# Supplementary Note: Sequence Variation in a Nanobody Against a RelE/StbE-Family Toxin

The target is an addiction module toxin of the RelE/StbE family, from Chloroflexota.

Target sequence, numbered from its first residue: MTYRLKLTRQARAEIDTLPGNMRQRIRRTIAQLAENPRPDNAKALRGELRGYYRVRIEAYRIIYTVDDDVVVVEVVRVAKRSPRTYDHL

Starting nanobody, numbered sequentially along the chain: EVQLAESGGGLVEPGGSLRLSCAASGRTDNIVQMGWGRQAPGKQRELVATIRSEFLTSYVDSVKGRFTISRDNAKNTVYLQMNSLKPEDTAVYYCNAINPNDIFKGKGSWGQGTQVTVSS

Predicted complex (target, then binder):
Amino acid sequence: MTYRLKLTRQARAEIDTLPGNMRQRIRRTIAQLAENPRPDNAKALRGELRGYYRVRIEAYRIIYTVDDDVVVVEVVRVAKRSPRTYDHL
Amino acid sequence: EVQLAESGGGLVEPGGSLRLSCAASGRTDNIVQMGWGRQAPGKQRELVATIRSEFLTSYVDSVKGRFTISRDNAKNTVYLQMNSLKPEDTAVYYCNAINPNDIFKGKGSWGQGTQVTVSS
Repeated sequence: MTYRLKLTRQARAEIDTLPGNMRQRIRRTIAQLAENPRPDNAKALRGELRGYYRVRIEAYRIIYTVDDDVVVVEVVRVAKRSPRTYDHL
Repeated sequence: EVQLAESGGGLVEPGGSLRLSCAASGRTDNIVQMGWGRQAPGKQRELVATIRSEFLTSYVDSVKGRFTISRDNAKNTVYLQMNSLKPEDTAVYYCNAINPNDIFKGKGSWGQGTQVTVSS
């Protein structure tokens, strides 16, 4: 089953600013989420972020949601890890 | 920054109903999820209902079938219709909003709360 991909405005902007090789890798990984939205290397986030998932690629994190009822994966962020941002993740 | 204003709390008898409202103002352009949490005396605050997009809703088991979350996107307002209320539902109810920056902080924004008391 193939999920429809959506990107938030912020996620699209973040992807557009990536170096060309990393941008290609991120796009490929996002495309793979459409075929398998919960790969083994995805982490389900907890607490107030229940329903969100994270996949890592080097220093970058892809944050997304999955809706099985409407068959959609929505990418919310594509961001590089920051010491201040990831203190508890 | 987003500001959240709750209303609609009060005292109600068991089996009664209440409708909570939460208006979002300020920086509302990036809100990806809204919801309601509650905190009973001596307990931690828990999310009880969330809404993403127009129709993606989630509920904790203890309120399924009794509570309904909905939103009016034009007004950036979310509602919680609470039916068949029980004494166990007594808590301060807080509105919640999540934007993309909140994801890395591990928490969203919360309102000041509105008291719901279910007692005969």

All structures and effects described here are computed by a structure prediction model, and none has been confirmed by experiment.

## 1. L56F with I103V

The replacements L56F in CDR2 and I103V in CDR3 are together computed to be neutral against the parent sequence, here the starting nanobody, which is retained. Binder L56 packs against target D67, whereas F56 makes only marginal contact with D67 and V70. Binder I103 sits among target L49, Y52, I63 and V76; the smaller V103 keeps only I63. These thinner contacts would suggest a loss, so they do not explain the neutral result.

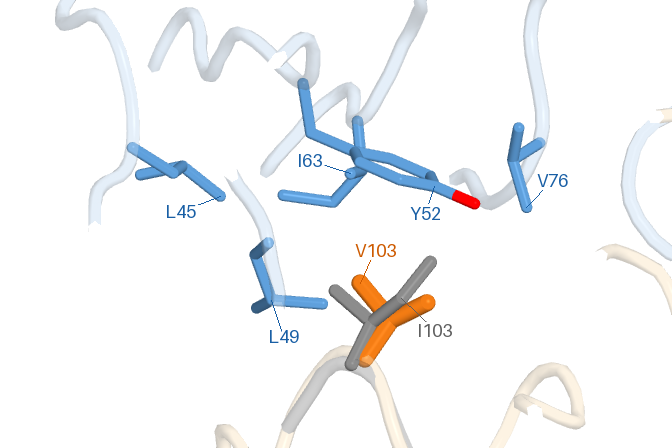
Close-up of I103V, with the old side chain in gray, the new one in orange and target residues L45, L49, Y52, I63 and V76 in blue. These views use one predicted model apiece and draw its polar contacts as dashes; only those that persist from model to model count as bonds in the text.

## 2. P100Y with F104L

This design makes two replacements in CDR3, P100Y and F104L, and the pair is computed to be strongly favorable. It becomes the parent sequence. Y100 keeps the proline's packing on target Q10, V76 and R77 and its backbone hydrogen bond to R77, and adds T8. L104 touches only R77 and A79, giving up the wider contacts of F104, including a backbone hydrogen bond to H88. Nearby, binder N96 gains a hydrogen bond to target E48. The larger, aromatic Y100 may account for part of the gain, but the two effects cannot be separated.

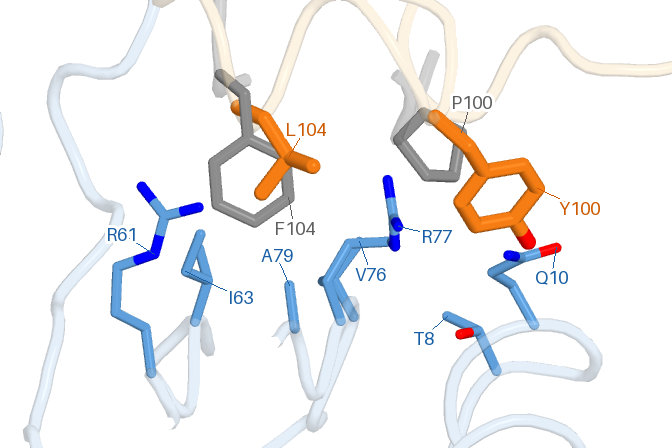
Close-up of P100Y and F104L with target residues T8, Q10, R61, I63, V76, R77 and A79.

## 3. D29N with S109M

D29N in CDR1 and S109M near the end of CDR3 are jointly computed to be unfavorable, and the parent sequence stands. Neither D29 nor N29 has a steady target contact, and residue 109 lies at the margin of target E48 with either side chain. The contacts therefore do not explain the loss, nor do they show which replacement causes it.

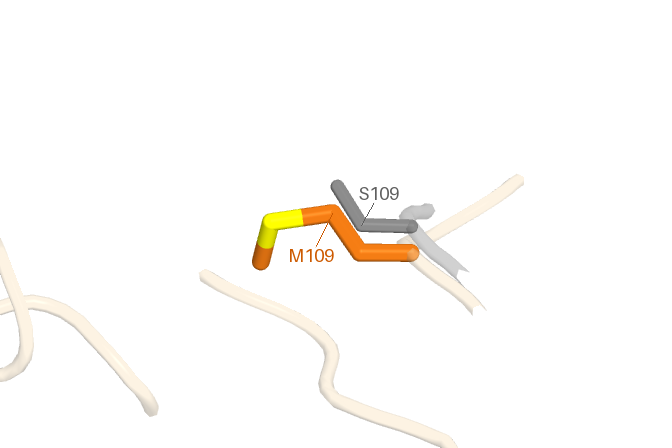
Close-up of S109M, where no target residue is close enough to be drawn.

## 4. G108Y

Replacing the CDR3 glycine in G108Y is computed to be strongly unfavorable, so the parent sequence is kept. G108 offers target E48 a backbone hydrogen bond. Y108 loses it and instead packs on E48 and L49, while the hydrogen bond between binder N96 and E48 also disappears. A likely reason is size: the bulky ring seems to displace the close backbone approach that glycine allows.

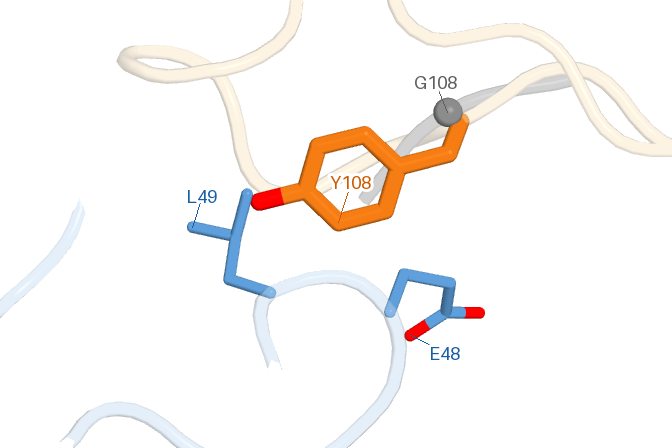
Close-up of G108Y with target residues E48 and L49.

## 5. Q33L with L104D

With Q33L in CDR1 and L104D in CDR3, the design is computed to be strongly unfavorable and is not carried forward. In the parent sequence, Q33 packs on target Y52 and hydrogen-bonds to it, while L104 packs on R77 and A79. The variant's placement is too uncertain for its new contacts to be read. Leucine cannot replace the side-chain hydrogen bond of Q33, and aspartate is a poor substitute for an apolar packing residue; either change, or both, could contribute.

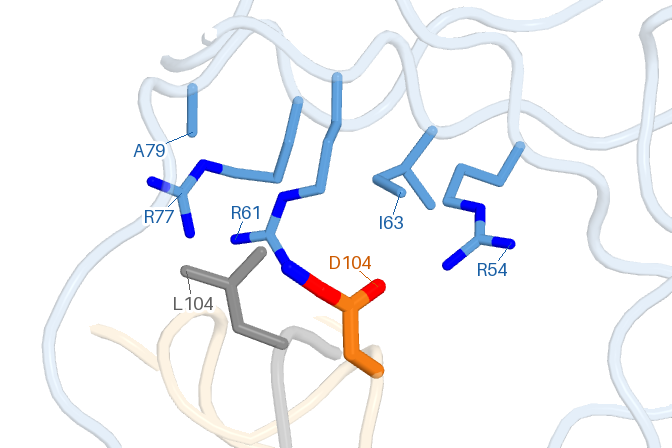
Close-up of L104D with target residues R54, R61, I63, R77 and A79.

## 6. R52T

In CDR2, R52T is computed to be strongly unfavorable, leaving the parent sequence in place. R52 forms a salt bridge with target E74, and it also packs on T65 and hydrogen-bonds to it. T52 only grazes Y52, T65 and E74. Small new contacts from binder V32 to V76 and from binder E54 to E74 do not make up the difference. The loss is probably one of charge and reach, since threonine is short and neutral.

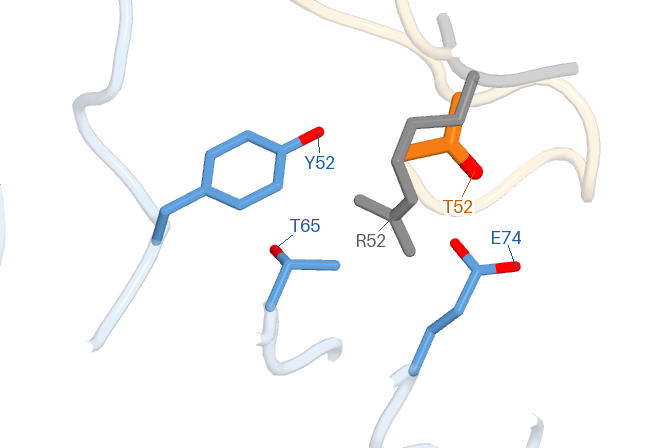
Close-up of R52T with target residues Y52, T65 and E74.

## 7. L104P

The single CDR3 replacement L104P is computed to be unfavorable, and the parent sequence remains. L104 packs on target R77 and A79; P104 turns to I63 instead. Binder I103 gains a backbone hydrogen bond to R77, but N96 loses its hydrogen bond to E48 and Y100 no longer packs on T8. Proline restricts the backbone, which may be why the changes spread along the loop.

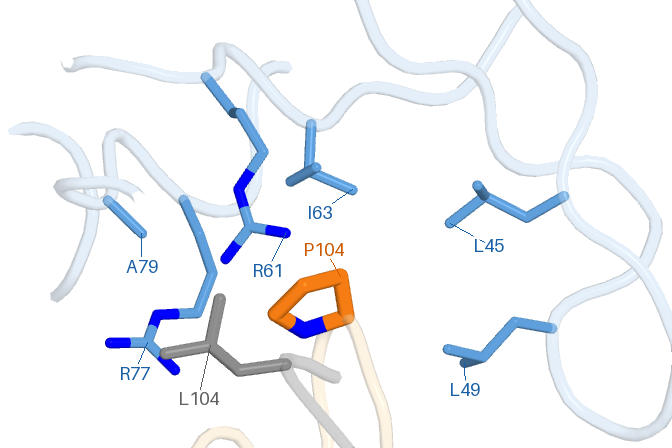
Close-up of L104P with target residues L45, L49, R61, I63, R77 and A79.

## 8. G108K

G108K, again at the CDR3 glycine, is computed to be strongly unfavorable and is set aside. The parent residue gives target E48 a backbone hydrogen bond, whereas the lysine variant has no reliably predicted placement. Opposite charge might have suited E48, yet it brings no predicted benefit. As with tyrosine here, the simplest inference is that a large side chain does not fit.

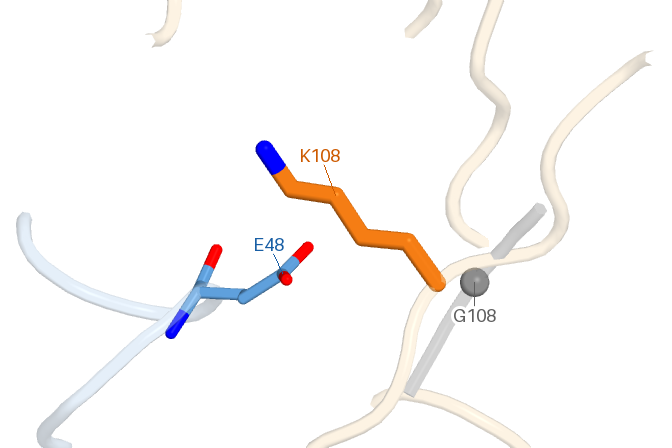
Close-up of G108K with target residue E48.

## 9. Y100L with L104V

Y100L and L104V, both in CDR3, are together computed to be strongly unfavorable, so the parent sequence continues. L100 retains packing on target Q10 and R77 and the backbone hydrogen bond to R77, but it loses T8 and V76. V104 has only glancing contact with R61, I63, R77 and A79. Both new side chains are smaller, which fits the weaker packing, though the share of each is unknown.

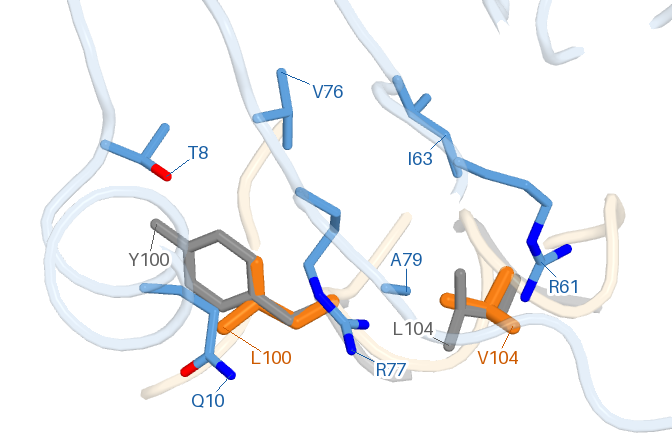
Close-up of Y100L and L104V with target residues T8, Q10, R61, I63, V76, R77 and A79.

## 10. L104Y

L104Y places an aromatic ring in CDR3 and is computed to be strongly unfavorable; the parent sequence is unchanged. L104 packs on target R77 and A79, but the model does not settle on a dependable position for Y104. Tyrosine is larger and more polar than leucine, so poor fit is a plausible reason, although no contact can be cited for it.

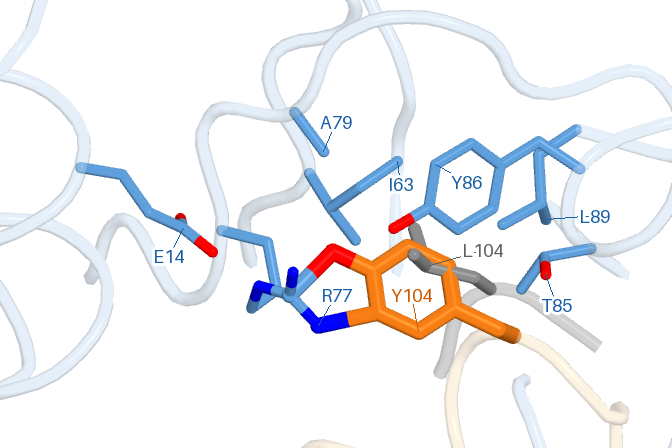
Close-up of L104Y with target residues E14, I63, R77, A79, T85, Y86 and L89.

## 11. I98L

The CDR3 replacement I98L is computed to be favorable, and L98 enters the parent sequence. I98 packs on target E48 and L49, while L98 keeps E48 alone. The two side chains are equally apolar and differ only in where they branch. Shape may therefore matter here, but the listed contacts do not explain the improvement.

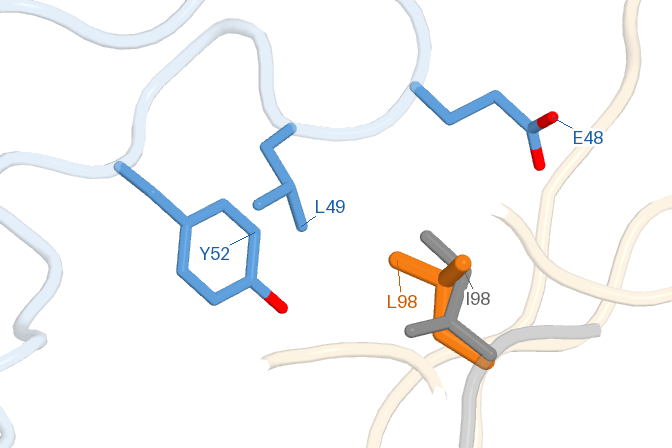
Close-up of I98L with target residues E48, L49 and Y52.

## 12. R52T with L56I

R52T and L56I, both in CDR2, are computed to be strongly unfavorable as a pair, and the parent sequence is kept. T52 has only slight contact with target Y52, T65 and E74, in place of the packing on T65 and the salt bridge to E74 made by R52. I56 still packs on D67 and V72 and adds E74. Binder E54 now lies near E74, bringing like charges together. Loss of the arginine's charge is a likely contributor, as R52T alone is also strongly unfavorable in the model.

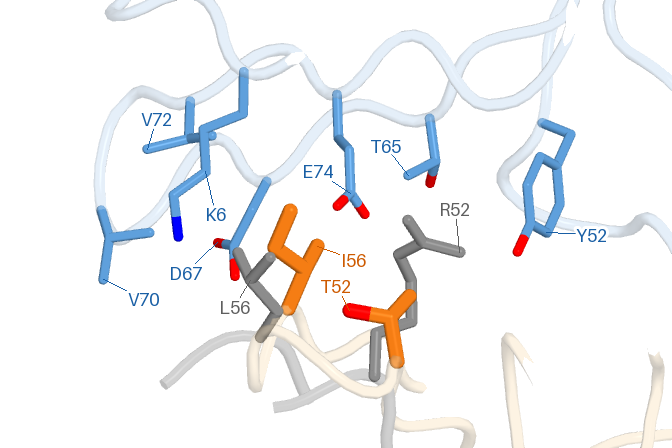
Close-up of R52T and L56I with target residues K6, Y52, T65, D67, V70, V72 and E74.

## 13. Y100E with L104I

Combining Y100E and L104I in CDR3 is computed to be unfavorable, and neither is adopted. E100 holds the backbone hydrogen bond to target R77 and the packing on Q10, but it loses side-chain packing on T8, V76 and R77. I104 packs on R77 and Y86 rather than on R77 and A79. Losing the aromatic ring at position 100 may cost more than the acid's opposite charge to R77 returns, but the shift at 104 could also contribute.

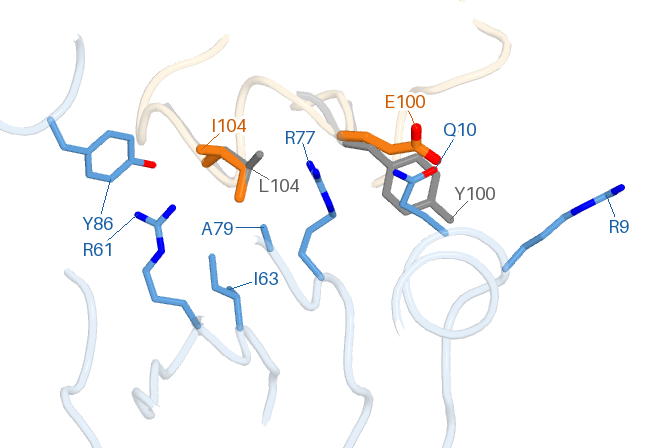
Close-up of Y100E and L104I with target residues R9, Q10, R61, I63, R77, A79 and Y86.

## 14. K107S

K107S, in CDR3, is computed to be neutral, and the parent sequence is retained. K107 has only slight contact with target E48, and so does S107. Although lysine carries a charge opposite to that of E48, it forms no salt bridge in the model, which may be why its removal matters little.

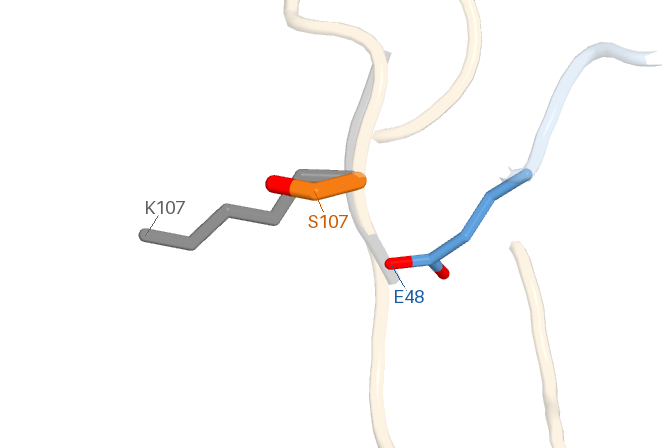
Close-up of K107S with target residue E48.

## 15. L56I with L98F

L56I in CDR2 and L98F in CDR3 are together computed to be strongly unfavorable, and the parent sequence stays. L56 packs on target D67 and V72, but I56 has only weak contact with K6, D67 and E74. F98 packs on E48 and regains L49, yet the hydrogen bond between binder N96 and E48 is lost. The bulk of phenylalanine may disturb this part of the loop, though the design does not separate its effect from that of I56.

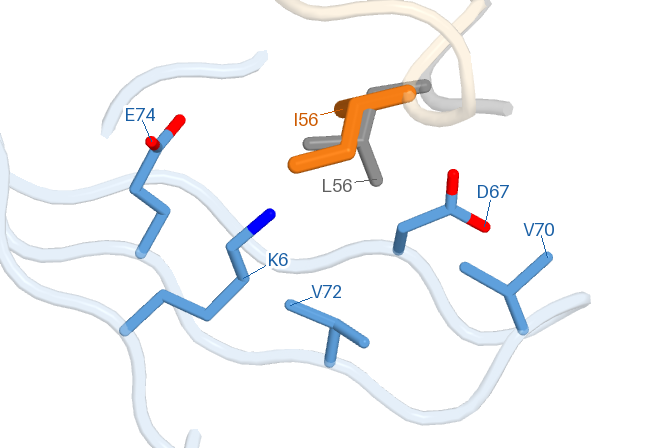
Close-up of L56I with target residues K6, D67, V70, V72 and E74.

## 16. L104Y, with L98 present

L104Y is tested again, now beside L98, and is computed to be strongly unfavorable; L104 remains in the parent sequence. This time the pose is readable: Y104 keeps target R77 and A79 and adds Y86, while binder L98 loses its packing on E48. Extra contact at 104 thus does not ensure a better prediction. The larger ring may be accommodated at the expense of its neighbors.

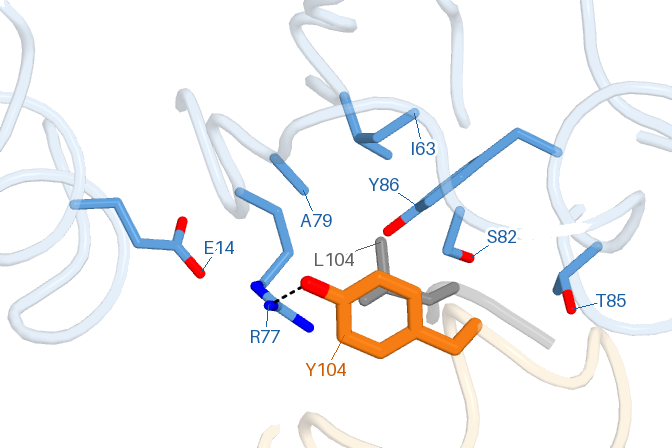
Close-up of L104Y with target residues E14, I63, R77, A79, S82, T85 and Y86.

## 17. I103Y

I103Y, in the middle of CDR3, is computed to be strongly unfavorable and is not retained. I103 packs among target Y52, I63, V76 and R77, a largely apolar setting. No trustworthy pose is predicted for Y103. The size and polar hydroxyl of tyrosine probably suit this site poorly.

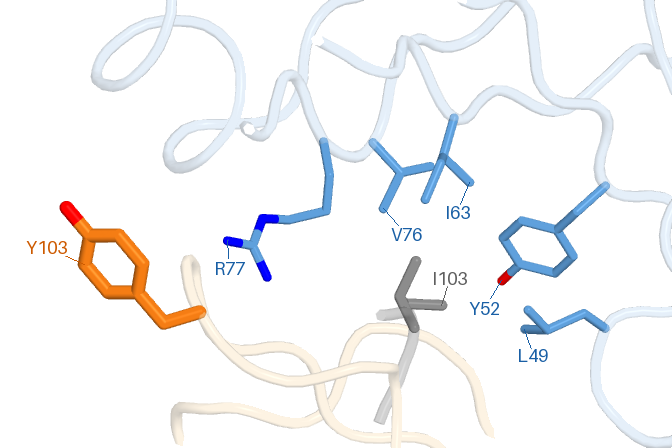
Close-up of I103Y, laid onto the earlier design's pose, with target residues L49, Y52, I63, V76 and R77.

## 18. Y100D

Y100D, a single CDR3 replacement, is computed to be unfavorable, so the parent sequence is unchanged. D100 keeps the backbone hydrogen bond to target R77 and packing on Q10, but loses the tyrosine's packing on T8, V76 and R77. Opposite charge near R77 does not appear to compensate for the missing aromatic surface.

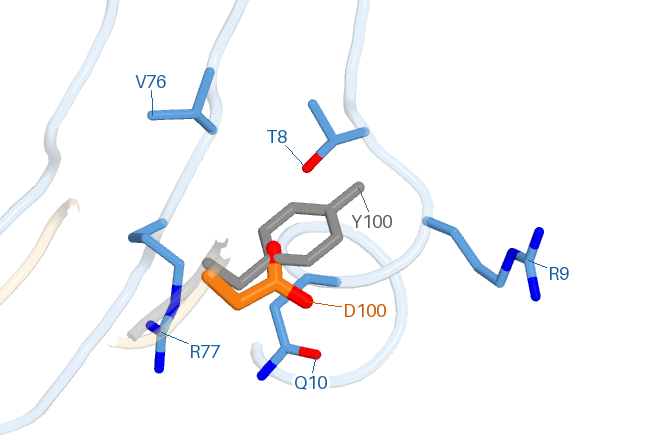
Close-up of Y100D with target residues T8, R9, Q10, V76 and R77.

## Final sequence and what the target favors

The best design overall carries P100Y, F104L and I98L relative to the start, and is computed to be strongly favorable against it.

Final nanobody sequence: EVQLAESGGGLVEPGGSLRLSCAASGRTDNIVQMGWGRQAPGKQRELVATIRSEFLTSYVDSVKGRFTISRDNAKNTVYLQMNSLKPEDTAVYYCNALNYNDILKGKGSWGQGTQVTVSS

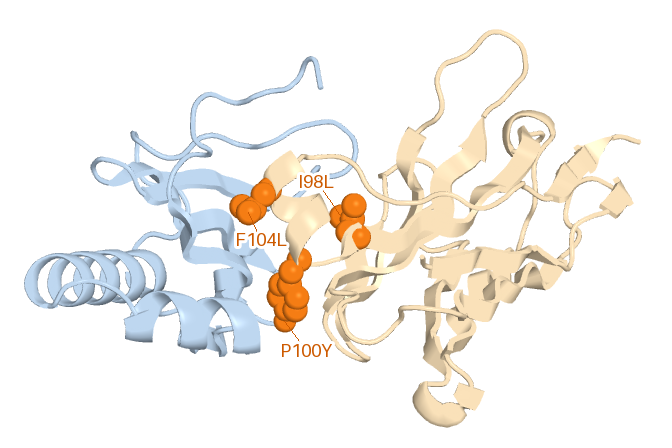
The whole final complex, with the target in pale blue, the binder in pale orange and the side chains that differ from the start as orange spheres.

The predictions favor a CDR3 that lays apolar and aromatic side chains against the target while keeping close backbone contact. At position 100 they favor tyrosine, over target T8, Q10, V76 and R77. Aspartate alone is unfavorable there, and the designs with leucine or glutamate also do poorly, though each carries a second change. Position 104 favors leucine against R77 and A79; proline and tyrosine lose as single replacements, while valine, isoleucine and aspartate are tested only in pairs.

Position 103 calls for a modest aliphatic side chain among Y52, I63, V76 and R77, and tyrosine should be avoided. Position 98 favors leucine over isoleucine near E48; phenylalanine is doubtful, having been tried only with L56I. Glycine should stay at 108, where both tyrosine and lysine are strongly unfavorable and the backbone bonds to E48.

In CDR2, position 52 needs a long, positively charged side chain to reach E74 and T65, as arginine does. Leucine at 56 is a sensible default beside D67 and V72, but its replacements were never isolated. Glutamine at 33, which hydrogen-bonds to Y52, is likewise worth keeping, with the same reservation. Position 107 appears tolerant. More broadly, the predictions caution against adding bulk, or a charge opposite to a nearby target residue, without checking that existing contacts survive.